Engineer: The target is the methylated-DNA-[protein]-cysteine S-methyltransferase DNA binding domain-containing protein from the Terrabacteria group.
Target sequence: MTPEEYVEEVLALVERIPSGRVMSYGAIADYLADRSGRSSARLVGSIMAKYGGPVPWHRVVNNAGRVVPGHELEAMARLIAEATPMRNGRVDMRHAAWSPDLAG
Starting binder, a minibinder of 93 residues: SEEEFEERKARIKRLRKKLKKSKASPADKEAGFLLLESFLNLLEERQARRRSGESAEDDDDNFPEFGMSDEDFLKNLDERLRALAEKAGIDPD

In silico complex, binder last:
Amino acid sequence: MTPEEYVEEVLALVERIPSGRVMSYGAIADYLADRSGRSSARLVGSIMAKYGGPVPWHRVVNNAGRVVPGHELEAMARLIAEATPMRNGRVDMRHAAWSPDLAG
Amino acid sequence: SEEEFEERKARIKRLRKKLKKSKASPADKEAGFLLLESFLNLLEERQARRRSGESAEDDDDNFPEFGMSDEDFLKNLDERLRALAEKAGIDPD
């Protein structure tokens, strides 16, 4: 898989995240690992920073439910408007984390 | 500065009290409480990172160093607190 194809696959997966749900950088990397030969949450984070503007970037969080740095206030406001499960001022990953279906 | 962060934390706590006593709808109150709680948490996390110099520690995360300056963060926060207060019909402080 070329780097450009990987970027497209990451963005396409993010577009599938439902309103009110989130996915971590690591979960995105893990989901694509078999097809891409890559498994780097850092690479996913870099892709989101550079190319994520047109997709629901606010639904991508870290494993602890922390929203994207540099856009925290906007990301949190959007997630709350989407009724994303919250706990103690953070995304409640136990209830908000989404796993894509294999049936895709 | 540390003082600027503490000032905004105090402002959020005052707005939370005003929202509780306000005549805003139950839906607006619920959204407002969640926003104020999340913004307070974001302020505290940012303040803690300034003191320690550490990035986020858990491990499927890989944030670029690029981010919003403290000045821009506080300015954006002030705008959002004002909007929250206006929607709830309370004094933004």
The structures and binding effects discussed here are all computed from structure predictions; none is measured.

Engineer: Trial 1 is E37D + E45Q, two substitutions on the binder's second helix. How do they affect affinity for the target?

Analyst: Predicted affinity decreases relative to the parent, the best design so far. In the parent, Glu45 forms salt bridges with target Arg66 and Arg90, while Glu37 packs against target Asn88 and Gly89. Gln45 only grazes the two arginines, and the shorter Asp37 only grazes Gly89. Losing the negative charge between two positive residues is a likely cause, though the trial doesn't separate the two substitutions. The parent stays as it is.

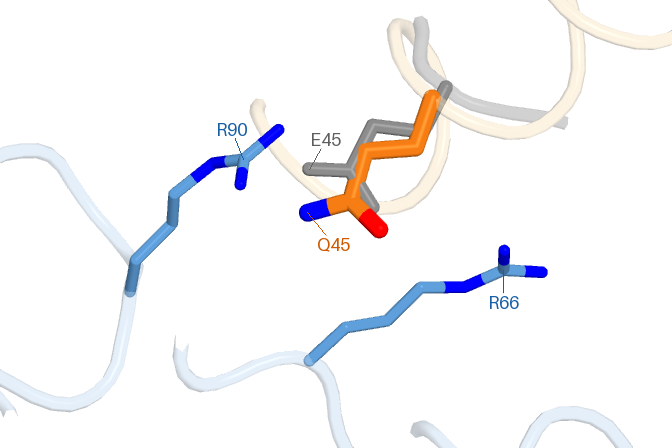
Close-up of E45Q with target residues Arg66 and Arg90; the old side chain is gray, the new one orange and the target blue. In every panel, a dashed line is a polar contact in that particular model; only those that persist from model to model count as bonds in the text.

Engineer: Trial 2 is D61Q + F73L. Asp61 is in the binder's loop and Phe73 on its third helix. Which way does binding move?

Analyst: Downward, and by a large margin, according to the predictions. In the parent, Phe73 packs on target Leu73 and Asp61 lightly touches target Ala41. The variant has no dependable predicted pose, so its new contacts can't be read. Leucine is still nonpolar but lacks the aromatic ring, which may leave target Leu73 less well covered. The parent is unchanged.

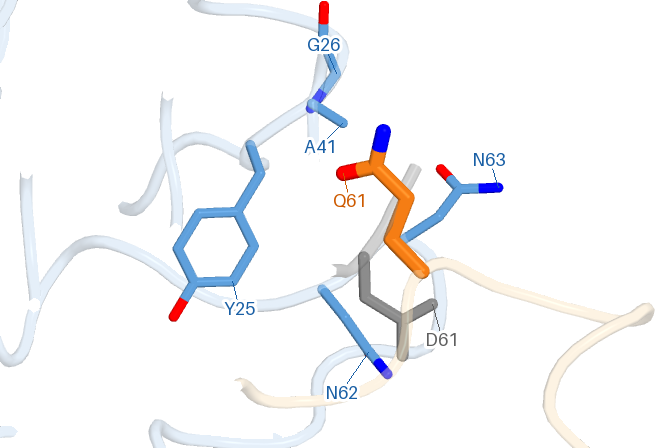
Close-up of D61Q, laid onto the earlier design's pose, near target residues Tyr25, Ala41, Asn62 and Asn63.

Engineer: Trial 3 is N41K + D60P, one substitution on helix 2 and one in the loop. Is this variant weaker than the parent, or stronger?

Analyst: Weaker, most likely. Asn41 makes slight contact with target Asn88, Gly89 and Arg90; Lys41 packs on Asn88. Asp60 lightly touches target Asn62 and Asn63, and Pro60 shifts to equally light contact with Ala41 and Arg42. The pose also moves: binder Leu35 leaves target Ala77 and Ile80, and Ser38 leaves Met76, while Glu30 reaches Ile80 and Ala31 reaches Met76 and Ala77. A positive lysine may be unwelcome near Arg90. Neither substitution is kept.

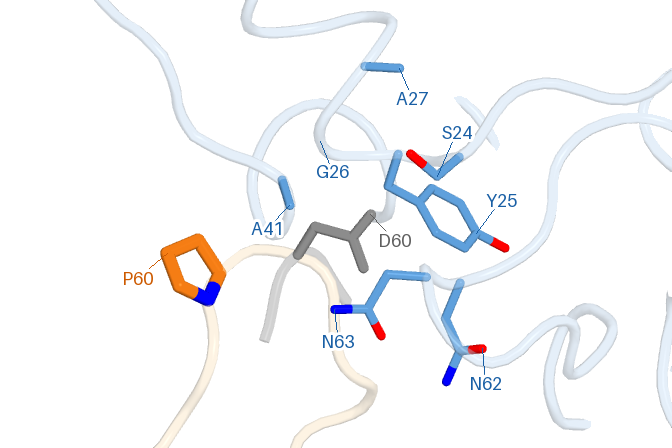
Close-up of D60P near target residues Ala41, Asn62 and Asn63.

Engineer: Trial 4 is L35Y + G67Y. Leu35 is on helix 2, Gly67 in the loop. Does the variant bind less well than the parent?

Analyst: Yes, less well, by prediction. Tyr35 still packs on target Ala77 and Ile80, as Leu35 does, and Tyr67 touches Gly70 as faintly as glycine does. Elsewhere, binder Phe63 loses target Pro69 while Phe73 gains Glu72. Tyrosine is bulkier than leucine and partly polar, so it may suit the nonpolar Ala77 and Ile80 less well, but the contacts don't settle the matter. The parent stands.

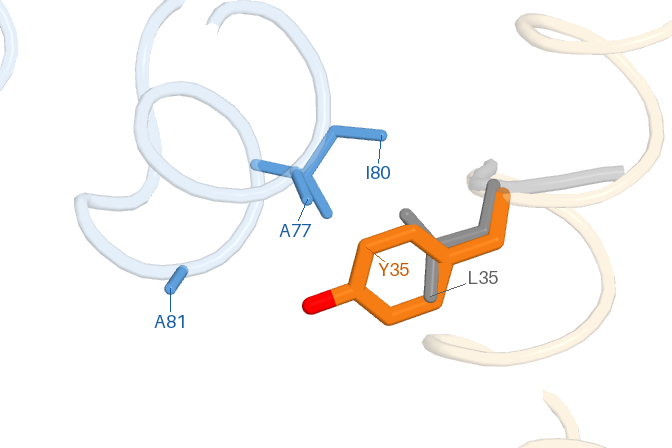
Close-up of L35Y with target residues Ala77, Ile80 and Ala81.

Engineer: Trial 5 is L34M + E65Y + F73Y: helix 2, loop and helix 3. If this variant were made, would it lose grip on the target?

Analyst: Yes, its grip is expected to loosen. Met34 keeps Leu34's packing on target Ile80 and adds Met86 and Gly89. Residue 65 has no steady target contact before or after. Tyr73, however, loses the packing on target Leu73 that Phe73 provides, and the whole pose differs. The added polar hydroxyl on residue 73 may be a poor match for a leucine, though three substitutions arrive together. The parent is retained.

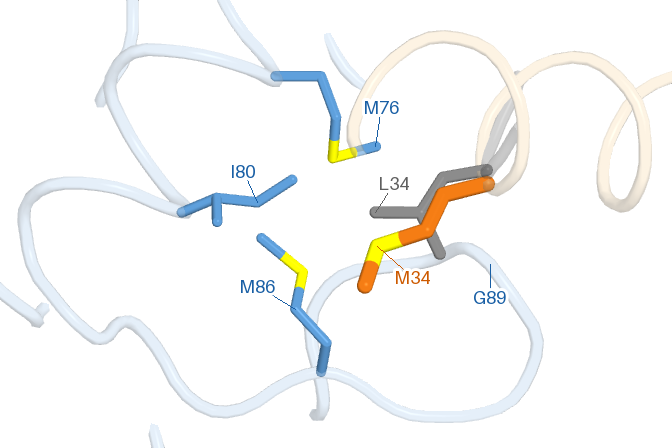
Close-up of L34M, with the old binder laid onto the new pose, near target residues Met76, Ile80, Met86 and Gly89.

Engineer: Trial 6 is L34G + A56S + R80G. Hypothetically, does this make the binder worse or better?

Analyst: Much worse, the predictions say. Leu34 packs on target Ile80, and Arg80, on helix 3, packs on target Leu73 and Glu74; loop residue Ala56 has no steady contact. No reliable pose emerges for the variant. Glycine has no side chain to offer at either helix position, so lost packing is a reasonable inference. None of the three is carried forward.

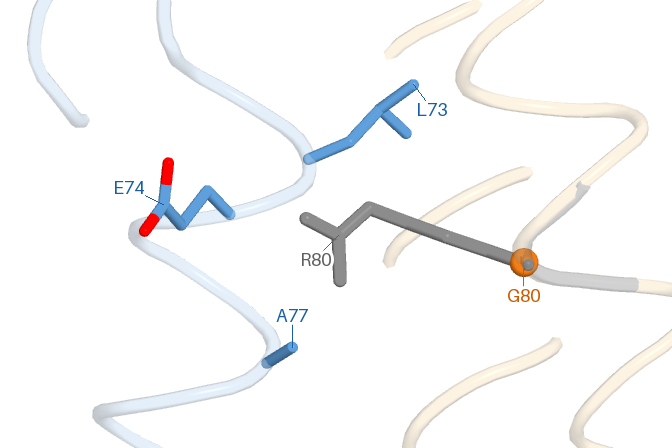
Close-up of R80G, laid onto the earlier design's pose, near target residues Leu73, Glu74 and Ala77.

Engineer: Trial 7 is L34F + D61E + N62D, with the last two in the loop. What happens to affinity?

Analyst: Predicted affinity decreases sharply. In the parent, Leu34 packs on target Ile80, binder Asn62 packs on target Ala41, and Asp61 brushes that same alanine. The prediction gives no trustworthy arrangement for the variant. Phenylalanine stays nonpolar but is bulkier than leucine, so it may not fit against Ile80. The trial can't tell that apart from the loop changes. The parent remains.

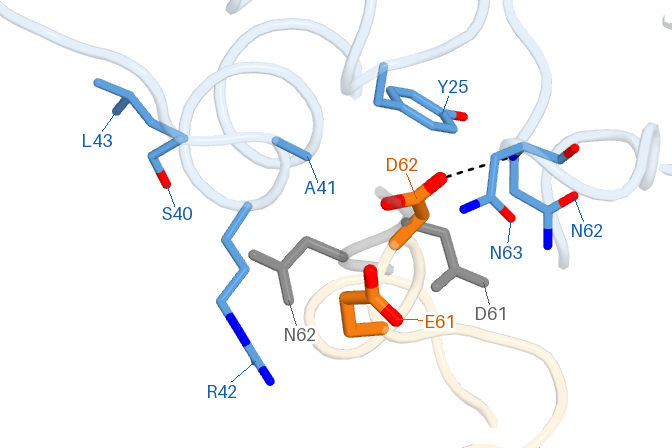
Close-up of N62D and D61E near target residues Tyr25, Ala41, Arg42 and Asn62.

Engineer: Trial 8 is L35V + S38V + R49Q, all on helix 2. Which direction does binding move?

Analyst: Downward, by prediction. Val35 packs on target Glu72 and Met76 instead of Ala77 and Ile80. Val38 keeps Gly89 but not Met76. Arg49 sits near target Arg66, a like charge, and Gln49 has no steady contact. As the pose shifts, binder Leu34 loses Ile80 and Glu37 loses Asn88 and Gly89; Glu30 gains Ile80, and Ala31 gains Met76 and Ala77. Valine is smaller than leucine and may fill the site at 35 poorly. The parent holds.

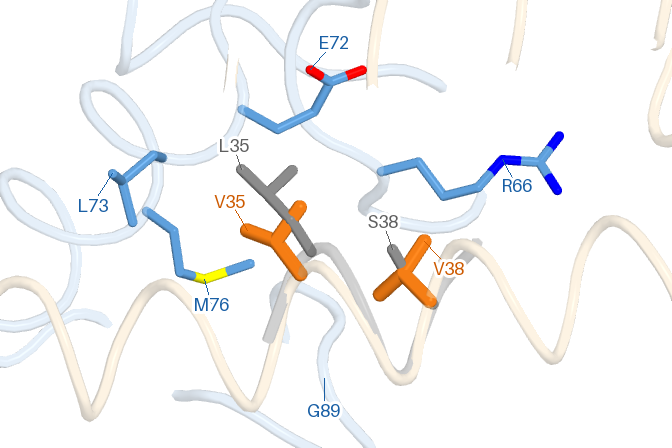
Close-up of L35V and S38V, with the old binder laid onto the new pose, near target residues Glu72, Leu73, Met76 and Gly89.

Engineer: Trial 9 is E57P + D58A, both in the loop. Is the variant weaker than the parent, or stronger?

Analyst: Probably neither; the two are predicted to be roughly equal. Neither position has steady target contact before or after, which plausibly explains the small effect. The pose does shift, much as in trial 3: Leu35 gives up Ala77 and Ile80, Ser38 gives up Met76, and Glu30 and Ala31 take over that part of the target. So that shift need not be costly by itself. The parent stays without these substitutions.

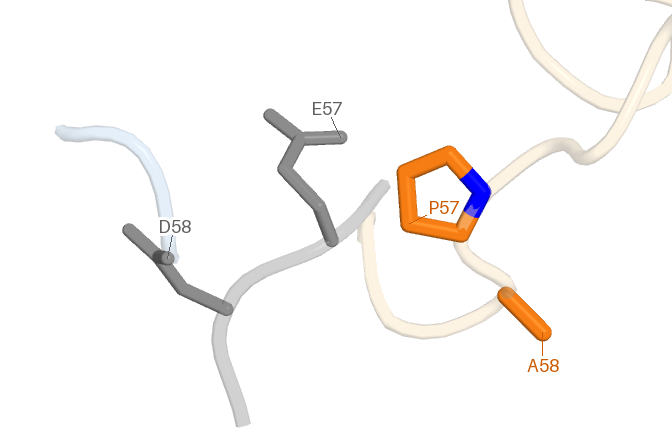
Close-up of D58A and E57P, with the old binder laid onto the new pose and no target residue close enough to be drawn.

Engineer: Trial 10 is A31I + D60N, on helix 2 and in the loop. Does it bind less well than the parent?

Analyst: Yes, far less well, by prediction. Ala31 only brushes target Ile80, whereas Ile31 packs on Leu73 and Ala77. Asn60 trades Asp60's light touches on target Asn62 and Asn63 for one on Ala41. The overall pose is different. The gained nonpolar packing would seem helpful, so the contacts don't explain the drop, and neither substitution can be singled out. The parent is unchanged.

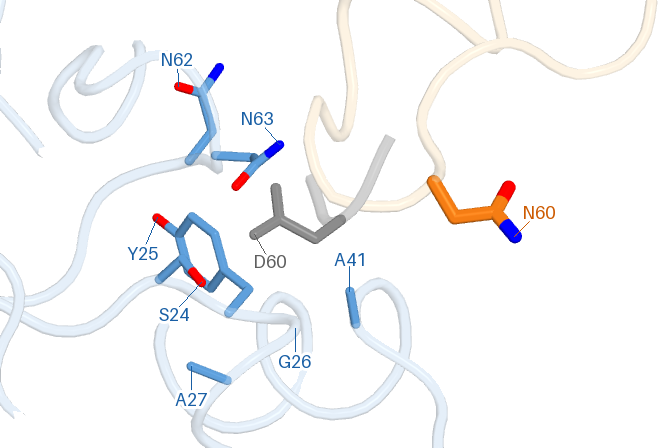
Close-up of D60N near target residues Ala41, Asn62 and Asn63.

Engineer: Trial 11 is L42I + D60S. Leu42 is on helix 2. Would this variant lose grip on the target?

Analyst: Yes, its grip is expected to loosen a great deal. Leu42 packs on target Glu72 and Leu73; Ile42 packs on Arg66 instead. Ser60 has no steady contact. The trial 3 shift at residues 30, 31, 35 and 38 appears again. Swapping a nonpolar partner, Leu73, for a charged one is probably unfavorable for isoleucine, though D60S may contribute. The parent is kept.

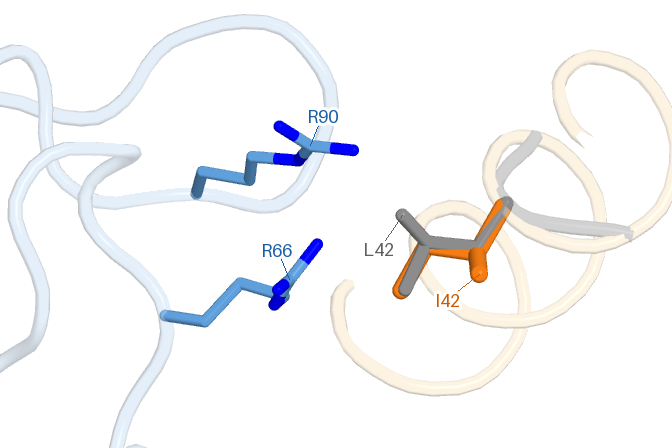
Close-up of L42I, with the old binder laid onto the new pose, near target residues Arg66 and Arg90.

Engineer: Trial 12 is E45L + L77S + R80G, the last two on helix 3. Does it make the binder worse or better?

Analyst: Much worse, by prediction. The parent has Glu45 in salt bridges with target Arg66 and Arg90, Leu77 packing on target Leu73, and Arg80 packing on Leu73 and Glu74. The variant yields no dependable pose. Leucine can't replace glutamate's charge, a likely part of the loss, but the three effects can't be separated. The parent remains.

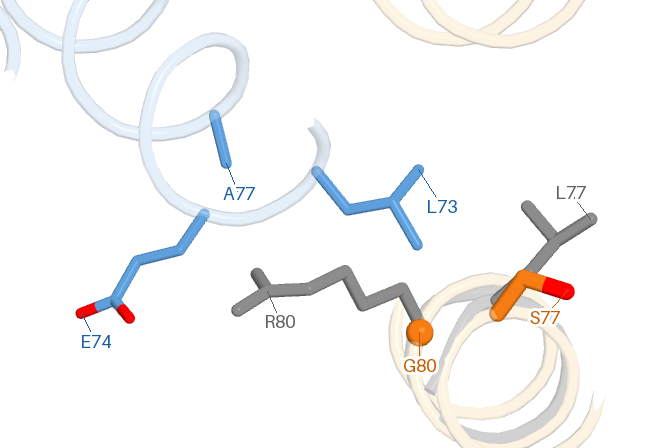
Close-up of R80G and L77S, laid onto the earlier design's pose, near target residues Leu73, Glu74 and Ala77.

Engineer: Trial 13 is A31I + N41V, both on helix 2. What does it do to affinity?

Analyst: Predicted affinity increases, so both substitutions carry forward into a new parent. Val41 packs on target Arg90, where Asn41 makes only slight contact with Asn88, Gly89 and Arg90. Ile31 still just brushes Ile80. Ser38 gains a hydrogen bond to the backbone of Gly89, and binder Phe66 packs on target Val68 and Gly70. Better packing by a nonpolar side chain at 41 may help, but the pair is untested separately.

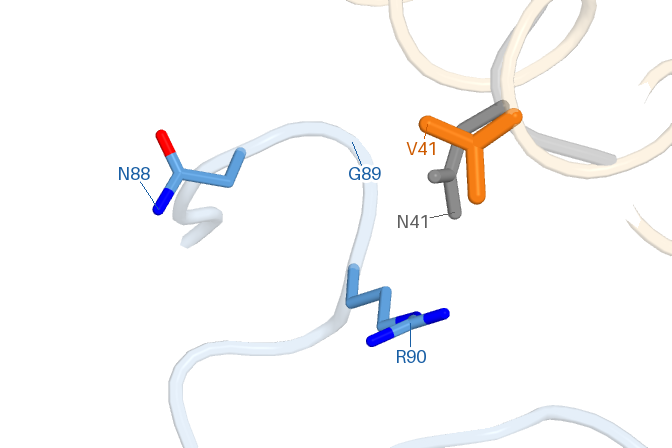
Close-up of N41V with target residues Asn88, Gly89 and Arg90.

Engineer: Trial 14, on the new parent, is A27K + V41Q + D61E. Which way does binding move?

Analyst: Steeply downward, by prediction. Lys27, on helix 2, touches target Ala77 lightly where alanine has no steady contact. Gln41 hydrogen-bonds to Arg90 and the backbone of Asn88. Glu61 hydrogen-bonds to the backbone of Gly26 and Asn63, where Asp61 bonds to Asn63. Yet the pose shifts: Leu35 loses Ala77 and Ile80, and Ser38 loses Met76, while Ile31 gains Leu73 and Ala77 and Leu34 gains Met76. The extra polar contacts probably don't repay the disturbed packing. The parent stays.

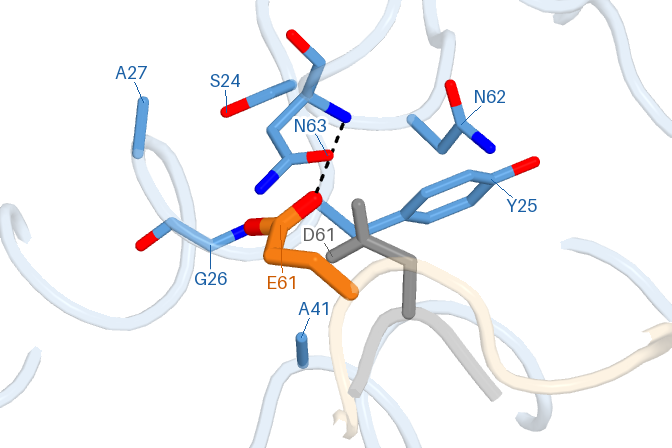
Close-up of D61E near target residues Gly26, Ala41, Asn62 and Asn63.

Engineer: Trial 15 is R46V + E57Q + D59Q, one on helix 2 and two in the loop. Weaker than the parent, or stronger?

Analyst: Much weaker, most likely. Arg46 forms a salt bridge with target Glu72, while Glu57 and Asp59 have no steady contact. The variant's pose can't be predicted with confidence. Valine has no charge to pair with Glu72, which is the likeliest reason, though the loop changes aren't ruled out. Nothing carries forward.

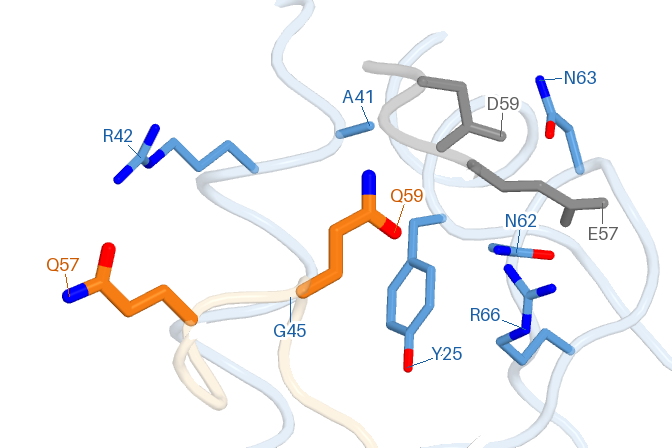
Close-up of D59Q and E57Q, laid onto the earlier design's pose, near target residues Tyr25, Arg42, Gly45 and Arg66.

Engineer: Trial 16 is N62D + F63L, neighbors in the loop. Does the variant bind less well than the parent?

Analyst: No, just as well, by prediction. Asn62 only grazes target Ala41 and Gly45, and Asp62 has no steady contact. Phe63 packs on target Tyr25, Gly45 and Pro69; Leu63 keeps Tyr25 and Pro69. Nearby, Pro64 loses Ala49 and Phe66 loses Val68 and Pro69. Leucine is also nonpolar, which may be enough at 63. With no gain, the parent is left as it is.

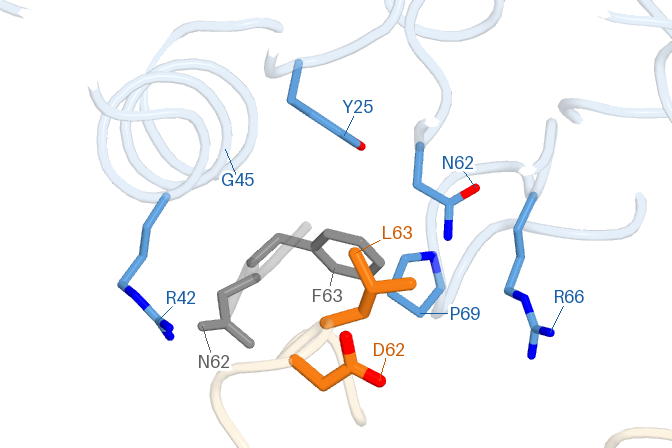
Close-up of F63L and N62D near target residues Tyr25, Gly45, Arg66 and Pro69.

Engineer: Trial 17 is L34Q + S38A + N76E, two on helix 2 and one on helix 3. Would this variant lose grip?

Analyst: No, its grip is expected to tighten, and all three substitutions carry forward. Gln34 still packs on target Ile80 and Glu76 still packs on Leu73. Ala38 keeps Met76 and Gly89 but gives up the hydrogen bond to Gly89's backbone. Binder Leu42 gains Met76, while Pro64 loses Ala49 and Phe66 loses Gly70. Nonpolar alanine may suit Met76 better than serine, but the contacts only partly account for the gain.

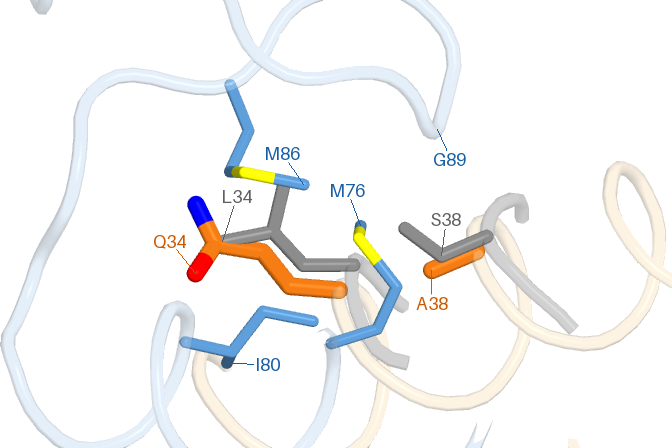
Close-up of S38A and L34Q with target residues Met76, Ile80, Met86 and Gly89.

Engineer: Trial 18, on that parent, is Q34M + E37Q, both on helix 2. Worse or better?

Analyst: Worse, by prediction. Met34 keeps Ile80 and adds Met86. Gln37 keeps Gly89 but loses Asn88. Asp61 gains target Tyr25 and Asn62, while Leu42 loses Met76 and Phe66 loses Pro69. Removing the charge at 37 may weaken its hold near Asn88, though Q34M could equally be responsible. The parent stays.

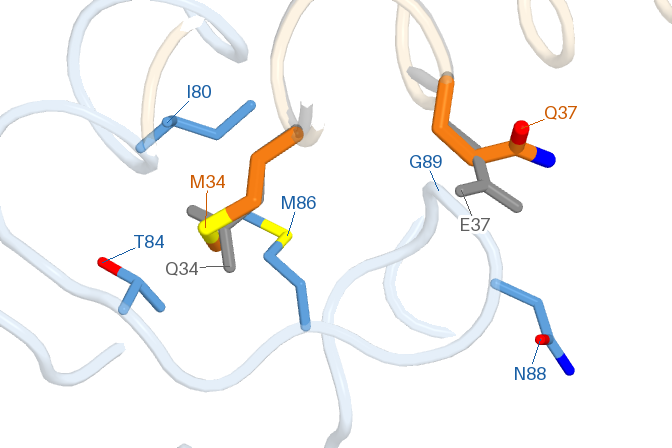
Close-up of Q34M and E37Q near target residues Ile80, Met86, Asn88 and Gly89.

Engineer: Which design is the overall best?

Analyst: The trial 17 design, which carries A31I + N41V + L34Q + S38A + N76E. It is predicted to bind far better than the starting binder, with a confident interface.
Final binder: SEEEFEERKARIKRLRKKLKKSKASPADKEIGFQLLEAFLVLLEERQARRRSGESAEDDDDNFPEFGMSDEDFLKELDERLRALAEKAGIDPD

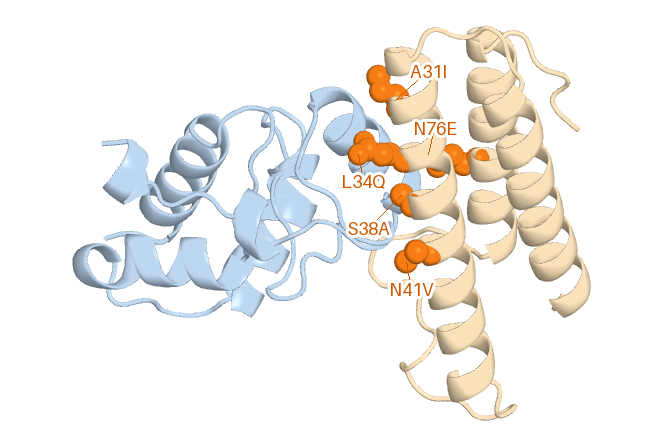
The whole final complex, with the target pale blue, the binder pale orange and the side chains that differ from the start shown as orange spheres.

Engineer: What does this target want from a binder?

Analyst: The predictions favor a nonpolar core flanked by matched charges. Leu35 covers target Ala77 and Ile80, and both tyrosine and valine there appear in weaker variants. Leu42, Phe39, Phe73 and Leu77 gather around target Leu73. Keep 42 as leucine and 73 as phenylalanine, since the replacements tried all sit in weaker combinations; Phe39 is never varied.

Around that core, position 45 calls for an acid facing Arg66 and Arg90, and 46 for a base facing Glu72. Arg80 is worth keeping against Leu73 and Glu74, as glycine there twice accompanies a large loss. Glu37 also looks worth keeping near Asn88 and Gly89.

Some positions are less obvious. At 34, glutamine belongs to a stronger combination, while methionine, phenylalanine and glycine appear only in weaker ones. Small alanine at 38 and nonpolar valine at 41 also come with gains, whereas valine at 38, and lysine or glutamine at 41, come with losses. Isoleucine at 31 goes both ways, depending on its companions.

In the loop, changes at 60 and 61 always accompany losses, so caution is sensible there, while E57P + D58A and N62D + F63L are tolerated. Above all, avoid stripping charge from the salt bridges or side chains from the core. Most substitutions are tried in groups, so these remain leanings rather than proofs.